# Editing a minibinder against an Hsp90 ATPase activator homologue

The target is the Activator of Hsp90 ATPase homologue 1/2-like C-terminal domain-containing protein from Phytoactinopolyspora.

Target sequence: MQDSIEREVVVRAPIERVWAVLTEPTYVGRWFGQHAEFDLREGAPARFGWDEHGWFSARIEKVERPHLFSFRWAEDPDVALEDSPSTLVEFTLTDAGEGTRVHVTESGFASFPQARHRVALDDHIEGWRIELGDLVALLDELDGVVAP

Starting binder: MLVSKEYLESLGLTKEEKEMNKEELKEYRENGSIFYLPLSSGSEIIMSLTEKEADRLEKYLNQ

A model of the two together, with the target as the first chain:
Amino acid sequence: MQDSIEREVVVRAPIERVWAVLTEPTYVGRWFGQHAEFDLREGAPARFGWDEHGWFSARIEKVERPHLFSFRWAEDPDVALEDSPSTLVEFTLTDAGEGTRVHVTESGFASFPQARHRVALDDHIEGWRIELGDLVALLDELDGVVAP
Amino acid sequence: MLVSKEYLESLGLTKEEKEMNKEELKEYRENGSIFYLPLSSGSEIIMSLTEKEADRLEKYLNQ
Repeated sequence: MQDSIEREVVVRAPIERVWAVLTEPTYVGRWFGQHAEFDLREGAPARFGWDEHGWFSARIEKVERPHLFSFRWAEDPDVALEDSPSTLVEFTLTDAGEGTRVHVTESGFASFPQARHRVALDDHIEGWRIELGDLVALLDELDGVVAP
Repeated sequence: MLVSKEYLESLGLTKEEKEMNKEELKEYRENGSIFYLPLSSGSEIIMSLTEKEADRLEKYLNQ
């Protein structure tokens, strides 16, 4: 069973801008669902809101500015993190001189109940395509970069 | 240039992956602001391209 989703994002924004967009709740709510609430501190509770689905409980895992940010979050909305299957999302940022490369993994799908595994994986694959596209668009907007 | 010739070569795209991405690039140049570069592994790379970078990518895909 596939355990993980892996993506790379390549943007012109400087690494500190990318860090801010990934780690400040006001920015997160502009590309990752519609709402985010958390203190940026390892072990802190977090929650992420989609207007159409509800609020997903999470926990901040690693915070190593400006290179590593991770959180574990629930598959099911509106329940405690411990009462839902969950995955680990990790963002690793690399300064690429003229921009930033972001490596994104989400892992833990192999531990989902077998009946839920394919649906959850397919849903999150589609979700990352949408959300990472929105992330790139937001970063381009903030840095004044205009598509050709 | 962020999406340089060296970066593209480092991706190691197979001929099949290059063919896959030709239509995606065409759609991007007509309608897109965000380019999605799917890989045969099921992963993908997400980026926005300058006009020069899109030209370079097109050359790379046709090699």

All structures and binding changes described here are computational predictions, not experimental observations.

## Y36F+E44S

Problem: On binder strand 1, Tyr36 lies against target Arg129 and hydrogen-bonds to its backbone. On strand 2, Glu44 forms salt bridges with target Arg7 and Arg129. What do phenylalanine and serine do here?

Solution: Computed binding goes down sharply, with no reliable placement of the binder. Losing the hydroxyl, the negative charge or both could be responsible.

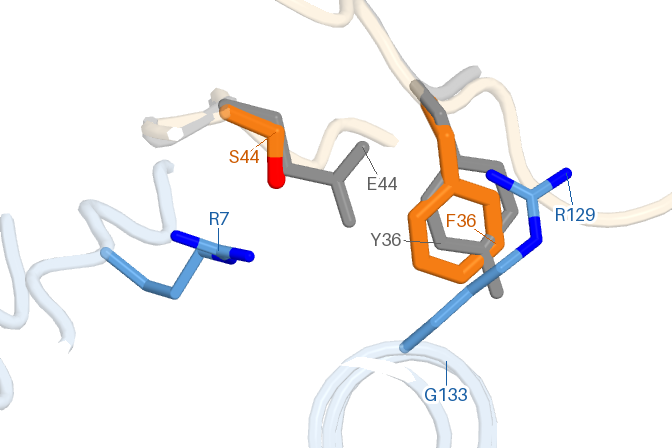
Y36F+E44S near target Arg7, Arg129 and Gly133, with old side chains gray, new ones orange and target residues blue. The close-ups each come from a single predicted structure, whose polar contacts are dashed; the text follows the consensus of the predictions, so the two can differ.

## E44R

Problem: What if only binder Glu44, the partner of target Arg7 and Arg129, changes, this time to arginine?

Solution: The modelled interface deteriorates badly, and no clear binding arrangement emerges. A positive charge facing two arginines probably turns attraction into repulsion.

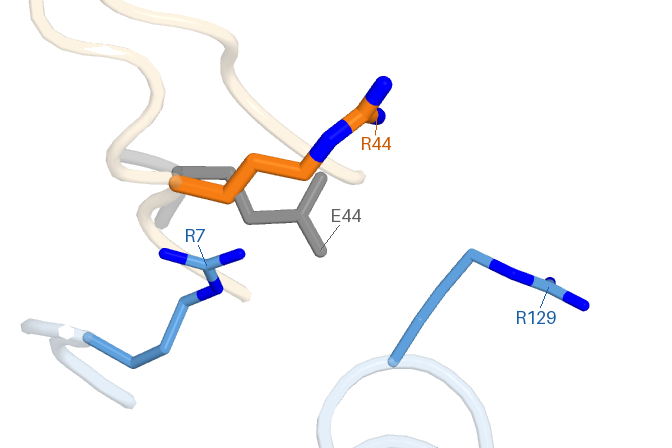
E44R beside target Arg7 and Arg129.

## I45V

Problem: Ile45, on binder strand 2, rests against target Glu8. How does the smaller valine fare?

Solution: The edit is predicted to boost binding, and this candidate becomes the current lead. Valine keeps the Glu8 contact and the branched shape that suits a strand; the contacts do not explain the gain.

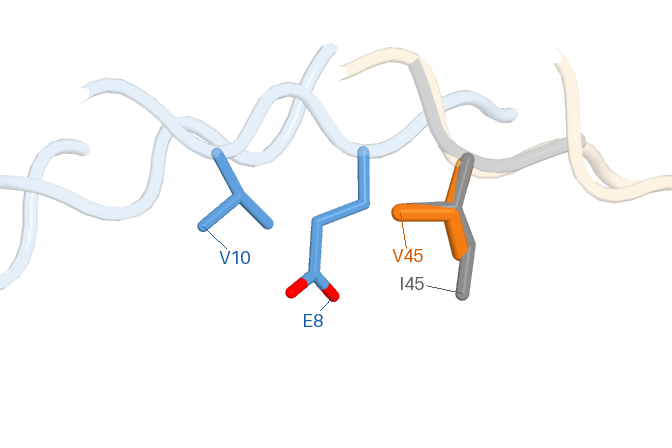
I45V with target Glu8 and Val10.

## P38D+S43K

Problem: Binder Pro38, on strand 1, has no lasting target contact, while Ser43, on strand 2, hydrogen-bonds to the backbone of target Glu6. What happens with aspartate and lysine?

Solution: Computed binding goes up, and both edits join the current lead. Asp38 forms a salt bridge with target Arg129, and Lys43 lies against target Glu6 and pairs with its charge. Complementary charges probably help, though the two contributions cannot be separated.

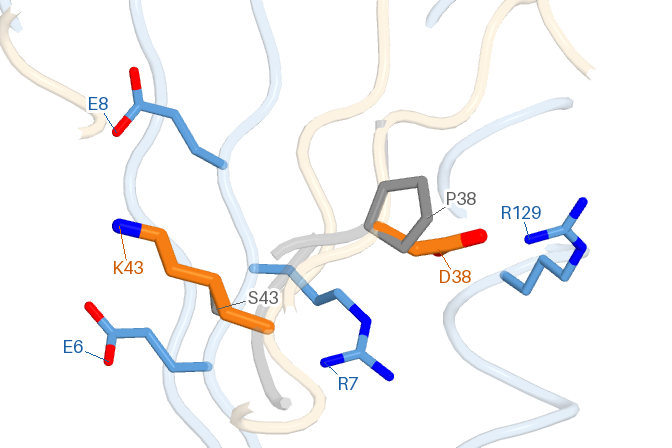
P38D+S43K with target Glu6, Arg7, Glu8 and Arg129.

## I34L+A54E

Problem: Ile34, in a binder loop, touches target Val136 and Ala137. Ala54, in helix 3, has no steady target partner. What follows from leucine and glutamate?

Solution: The modelled interface deteriorates severely, leaving the binder's position uncertain. Leucine's different branching may fit the hydrophobic patch poorly, or glutamate may disturb the binder's helix 3.

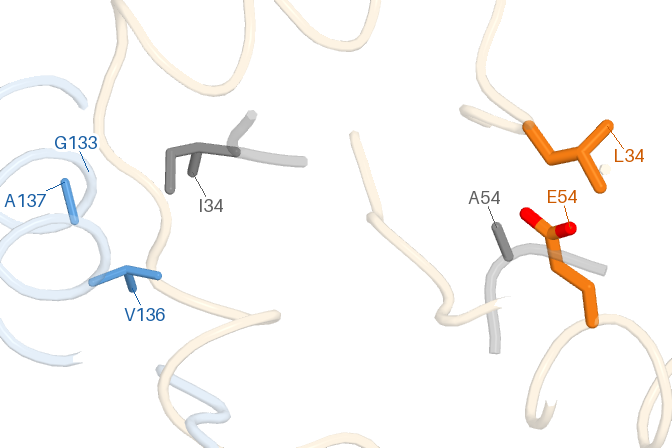
I34L+A54E, overlaid on the earlier design's pose, near target Val136 and Ala137.

## S48K+A54E

Problem: Binder loop residue Ser48 hydrogen-bonds to target Asp140 and, through its backbone, to Arg12. How does lysine here combine with glutamate at Ala54, which lacks a target contact?

Solution: Computed binding goes far down, with no dependable model of the complex. Lysine should suit an aspartate partner, so suspicion falls on A54E, shared with the previous candidate but not isolated.

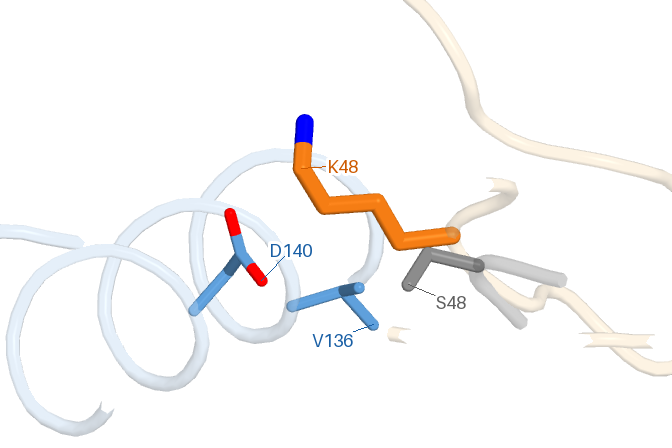
S48K beside target Val136 and Asp140.

## Y7H+K43V

Problem: Tyr7, in binder helix 1, hydrogen-bonds to target Glu8 and leans on Glu8, Val10 and Arg101. Binder Lys43 pairs with target Glu6. What do histidine and valine change?

Solution: The pair is predicted to diminish binding greatly. His7 only grazes target Arg101, and Val43 touches Glu6 without a salt bridge. Binder Asp38 also loses its bridge, although Ser48 gains a hydrogen bond to target Arg12. Reduced ring packing and charge pairing may both contribute.

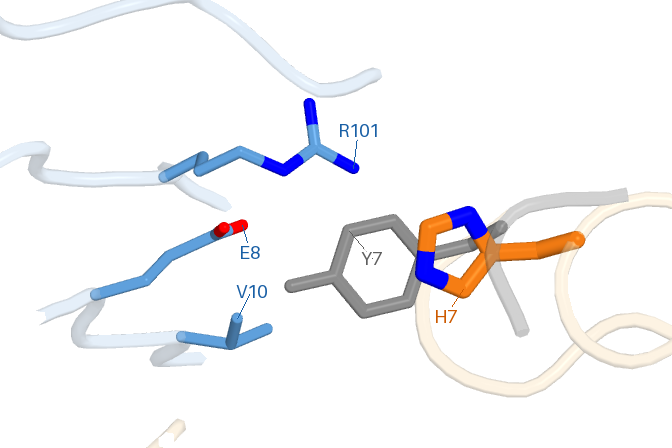
Y7H with target Glu8, Val10 and Arg101.

## Y36E+M47F

Problem: Binder Tyr36 hydrogen-bonds to the backbone of target Arg129, and Met47, on strand 2, touches target Val10. How do glutamate and phenylalanine compare?

Solution: Computed binding goes down steeply, and the binder finds no convincing position. Charged glutamate cannot donate a hydrogen bond as tyrosine does, and a rigid ring may crowd Val10; either could matter.

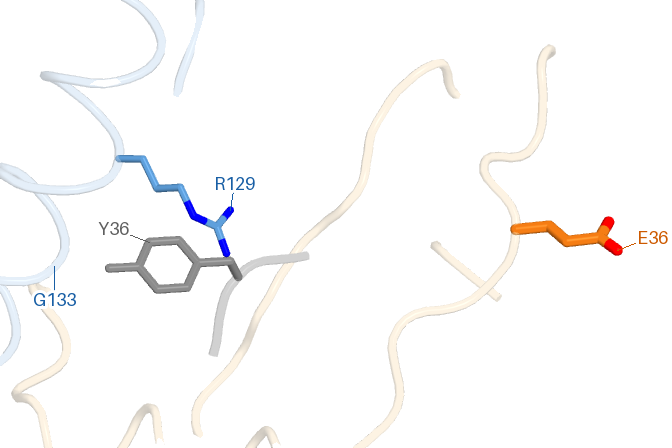
Y36E, overlaid on the earlier design's pose, near target Arg129 and Gly133.

## D38E+E53D

Problem: Binder Asp38 forms a salt bridge with target Arg129, and Glu53, in helix 3, forms one with target Arg12. What if the two acids swap lengths?

Solution: The modelled interface deteriorates. Both bridges persist and contacts appear elsewhere, but binder Met1 loses its backbone hydrogen bond to target Glu98. The altered reach may shift the binder, though the contacts give no clear explanation.

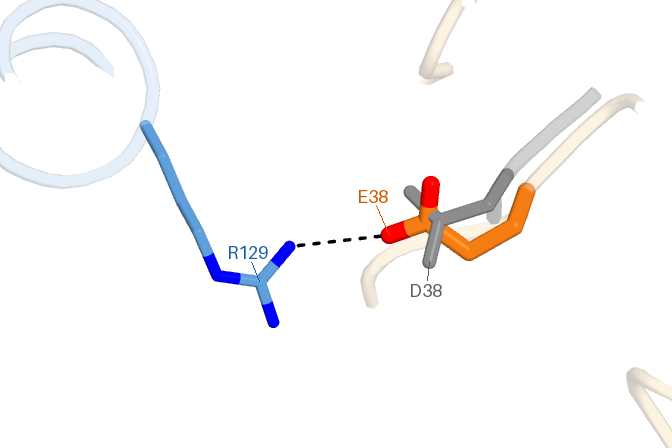
D38E beside target Arg129.

## L2A+L49E

Problem: Binder loop residue Leu2 nestles among target Val10, Val11, Arg12, Glu98 and Gly99. In another loop, Leu49 only brushes target Arg12 and Pro148. What comes of alanine and glutamate?

Solution: These edits are predicted to diminish binding heavily, and no trustworthy arrangement results. Alanine probably leaves much of Leu2's space empty, although the new charge at position 49 may share the blame.

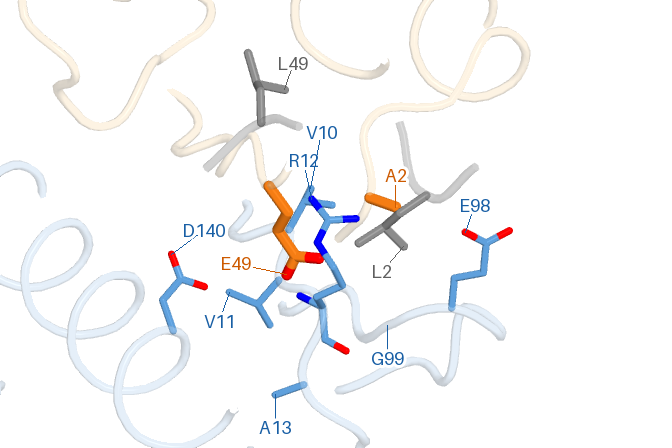
L2A+L49E, overlaid on the earlier design's pose, with target Val10, Val11, Arg12, Glu98 and Gly99.

## E24D+E44Y

Problem: In the current lead, Glu24 of binder helix 2 pairs with target Arg129, and Glu44 pairs with Arg7 and Arg129. What do aspartate and tyrosine do?

Solution: Computed binding goes down markedly. Asp24 has no lasting target contact, while Tyr44 rests on both arginines without salt bridges and loses the backbone hydrogen bond to target Glu8. Aromatic packing apparently cannot replace the lost polar interactions.

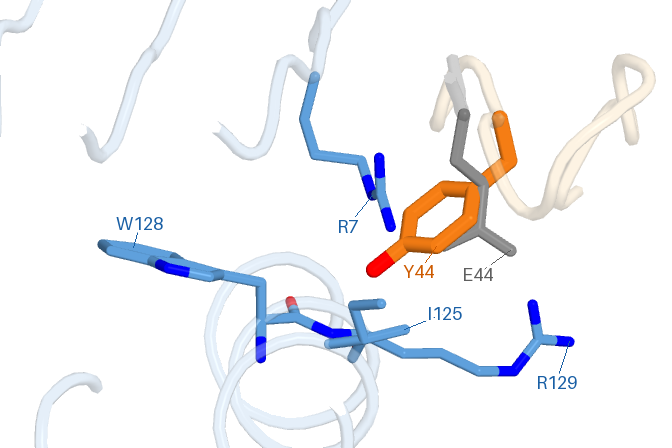
E44Y among target Arg7, Ile125, Trp128 and Arg129.

## Y28H+I34V

Problem: Tyr28, in binder helix 2, skims target Pro148, and binder Ile34 covers target Val136 and Ala137. How do the smaller histidine and valine fare?

Solution: The modelled interface deteriorates greatly. His28 has no steady contact, and Val34 keeps Val136 but loses Ala137. Together with the I34L candidate, this suggests that isoleucine's shape matters, though each carries a second edit.

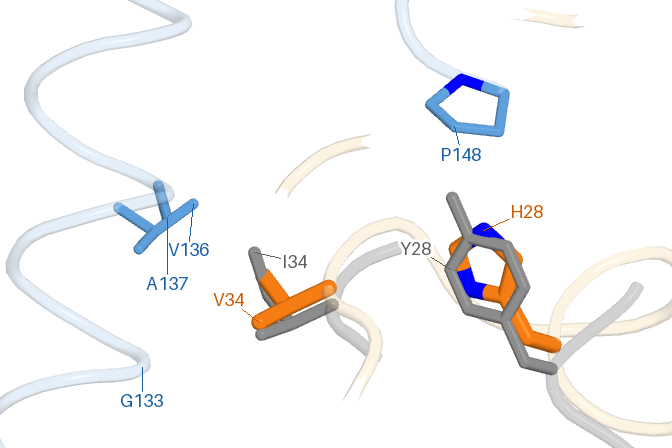
Y28H+I34V with target Val136, Ala137 and Pro148.

## M1P+E44D

Problem: The backbone of the binder's terminal Met1 hydrogen-bonds to target Glu98, while Glu44 reaches target Arg7 and Arg129. What is the effect of proline and aspartate?

Solution: Computed binding goes down drastically, with no reliable docking. Proline constrains the backbone and may disrupt the Glu98 bond, while aspartate keeps the charge but may be too short for the arginines.

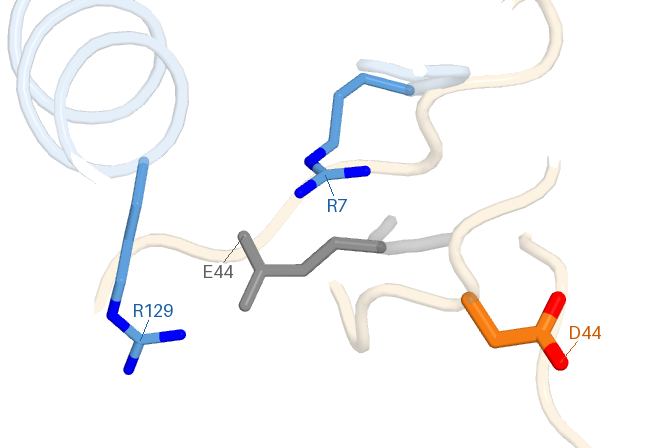
E44D, overlaid on the earlier design's pose, beside target Arg7 and Arg129.

## Y36R+S48K

Problem: Binder Tyr36 lies against target Arg129 and bonds to its backbone, and binder Ser48 hydrogen-bonds to target Asp140. What happens when both become positively charged?

Solution: The modelled interface improves, and both edits enter the current lead. Lys48 forms a salt bridge with target Asp140 and touches Val136. Arg36 keeps tyrosine's contacts despite the nearby like charge, though binder Asp38 loses its bridge to Arg129. Binder Glu44 adds a backbone hydrogen bond to target Glu6. The gains plausibly outweigh the repulsion, but neither edit earns sole credit. The result also makes A54E the likelier problem in S48K+A54E.

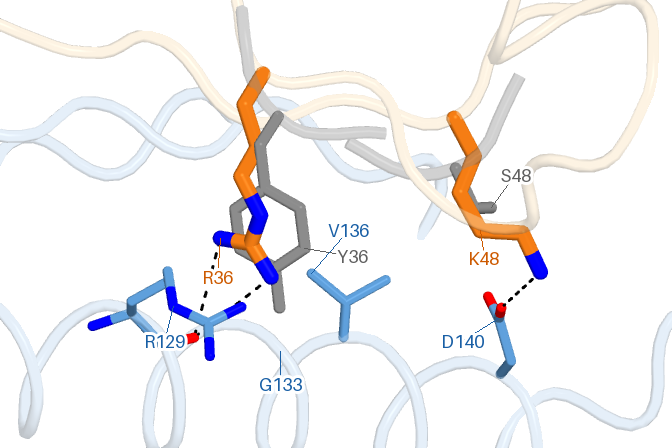
Y36R+S48K with target Arg129, Gly133, Val136 and Asp140.

## Y7F+K48A

Problem: Binder Tyr7 hydrogen-bonds to target Glu8, and Lys48 engages target Val136 and Asp140. How do phenylalanine and alanine perform?

Solution: The combination is predicted to diminish binding sharply, leaving the binder's placement unresolved. Removing tyrosine's hydroxyl, lysine's charge and reach, or both probably accounts for it.

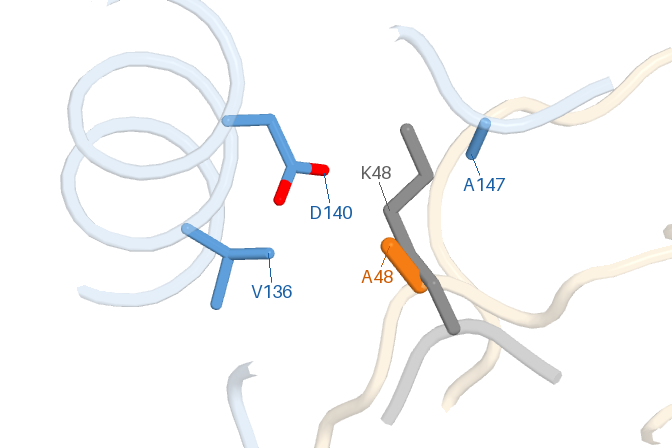
K48A near target Val136, Asp140 and Ala147.

## V3I+R56I

Problem: Binder loop residue Val3 just reaches target Val10, and Arg56, in helix 3, has no regular target partner. What does isoleucine do at both sites?

Solution: Computed binding is essentially unchanged, so neither edit is kept. Ile3 sits more firmly on Val10 and Ile56 remains outside the interface, suggesting that this extra packing adds little.

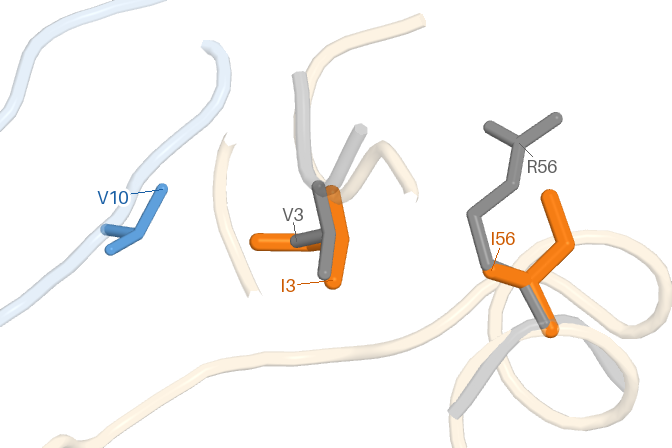
V3I+R56I with target Val10.

## L2V+I34K

Problem: Binder Leu2 sits between target Val10 to Arg12 and the loop holding Glu98 and Gly99, while binder Ile34 touches target Val136. What follows from valine and lysine?

Solution: The modelled interface deteriorates severely, with no credible bound arrangement. Valine may underfill Leu2's site, and lysine's charge may suit Val136 poorly; their effects are not separated.

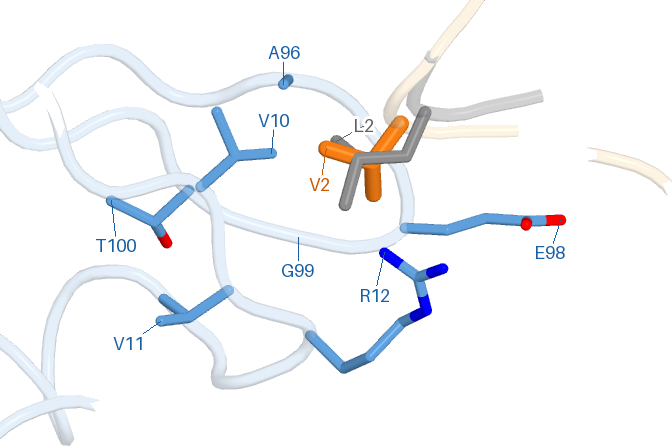
L2V among target Val10, Val11, Arg12, Glu98 and Gly99.

## I45V+P38D+S43K+Y36R+S48K

The best design carries these five edits. Its computed binding is far above that of the start, and its interface is predicted with confidence.

Final binder: MLVSKEYLESLGLTKEEKEMNKEELKEYRENGSIFRLDLSSGKEVIMKLTEKEADRLEKYLNQ

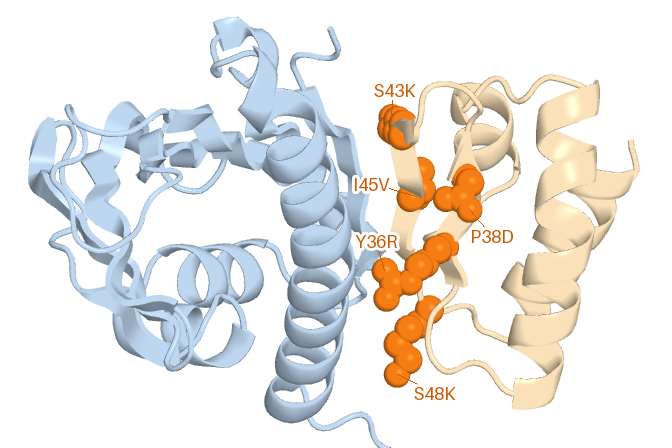
The whole final complex, with the target pale blue, the binder pale orange and side chains that differ from the start as orange spheres.

## What this target wants from a binder

The predictions favor a binder strand whose backbone, at positions 44 and 46, pairs with target Glu6, Glu8 and Val10. Single edits give the firmest evidence: valine outperforms isoleucine at binder position 45, and glutamate far outperforms arginine at 44, facing target Arg7. Candidates with serine, tyrosine or aspartate at 44 also fare poorly.

The other preferences rest on paired edits and are less certain. The models favor complementary charges: binder Lys43 opposite target Glu6, Lys48 opposite Asp140, and Glu53 opposite Arg12. Binder Asp38 is retained, but its salt bridge is not. Hydrogen-bond donors also appear useful, with binder Tyr7 serving target Glu8, and arginine or tyrosine at 36 serving the backbone of target Arg129. For hydrophobic packing, the predictions favor binder Leu2 beside target Val10 and Val11, and Ile34 on target Val136.

They argue against shrinking or reshaping those two hydrophobic side chains, removing the donors, shortening the interface glutamates and, tentatively, placing glutamate at binder position 54.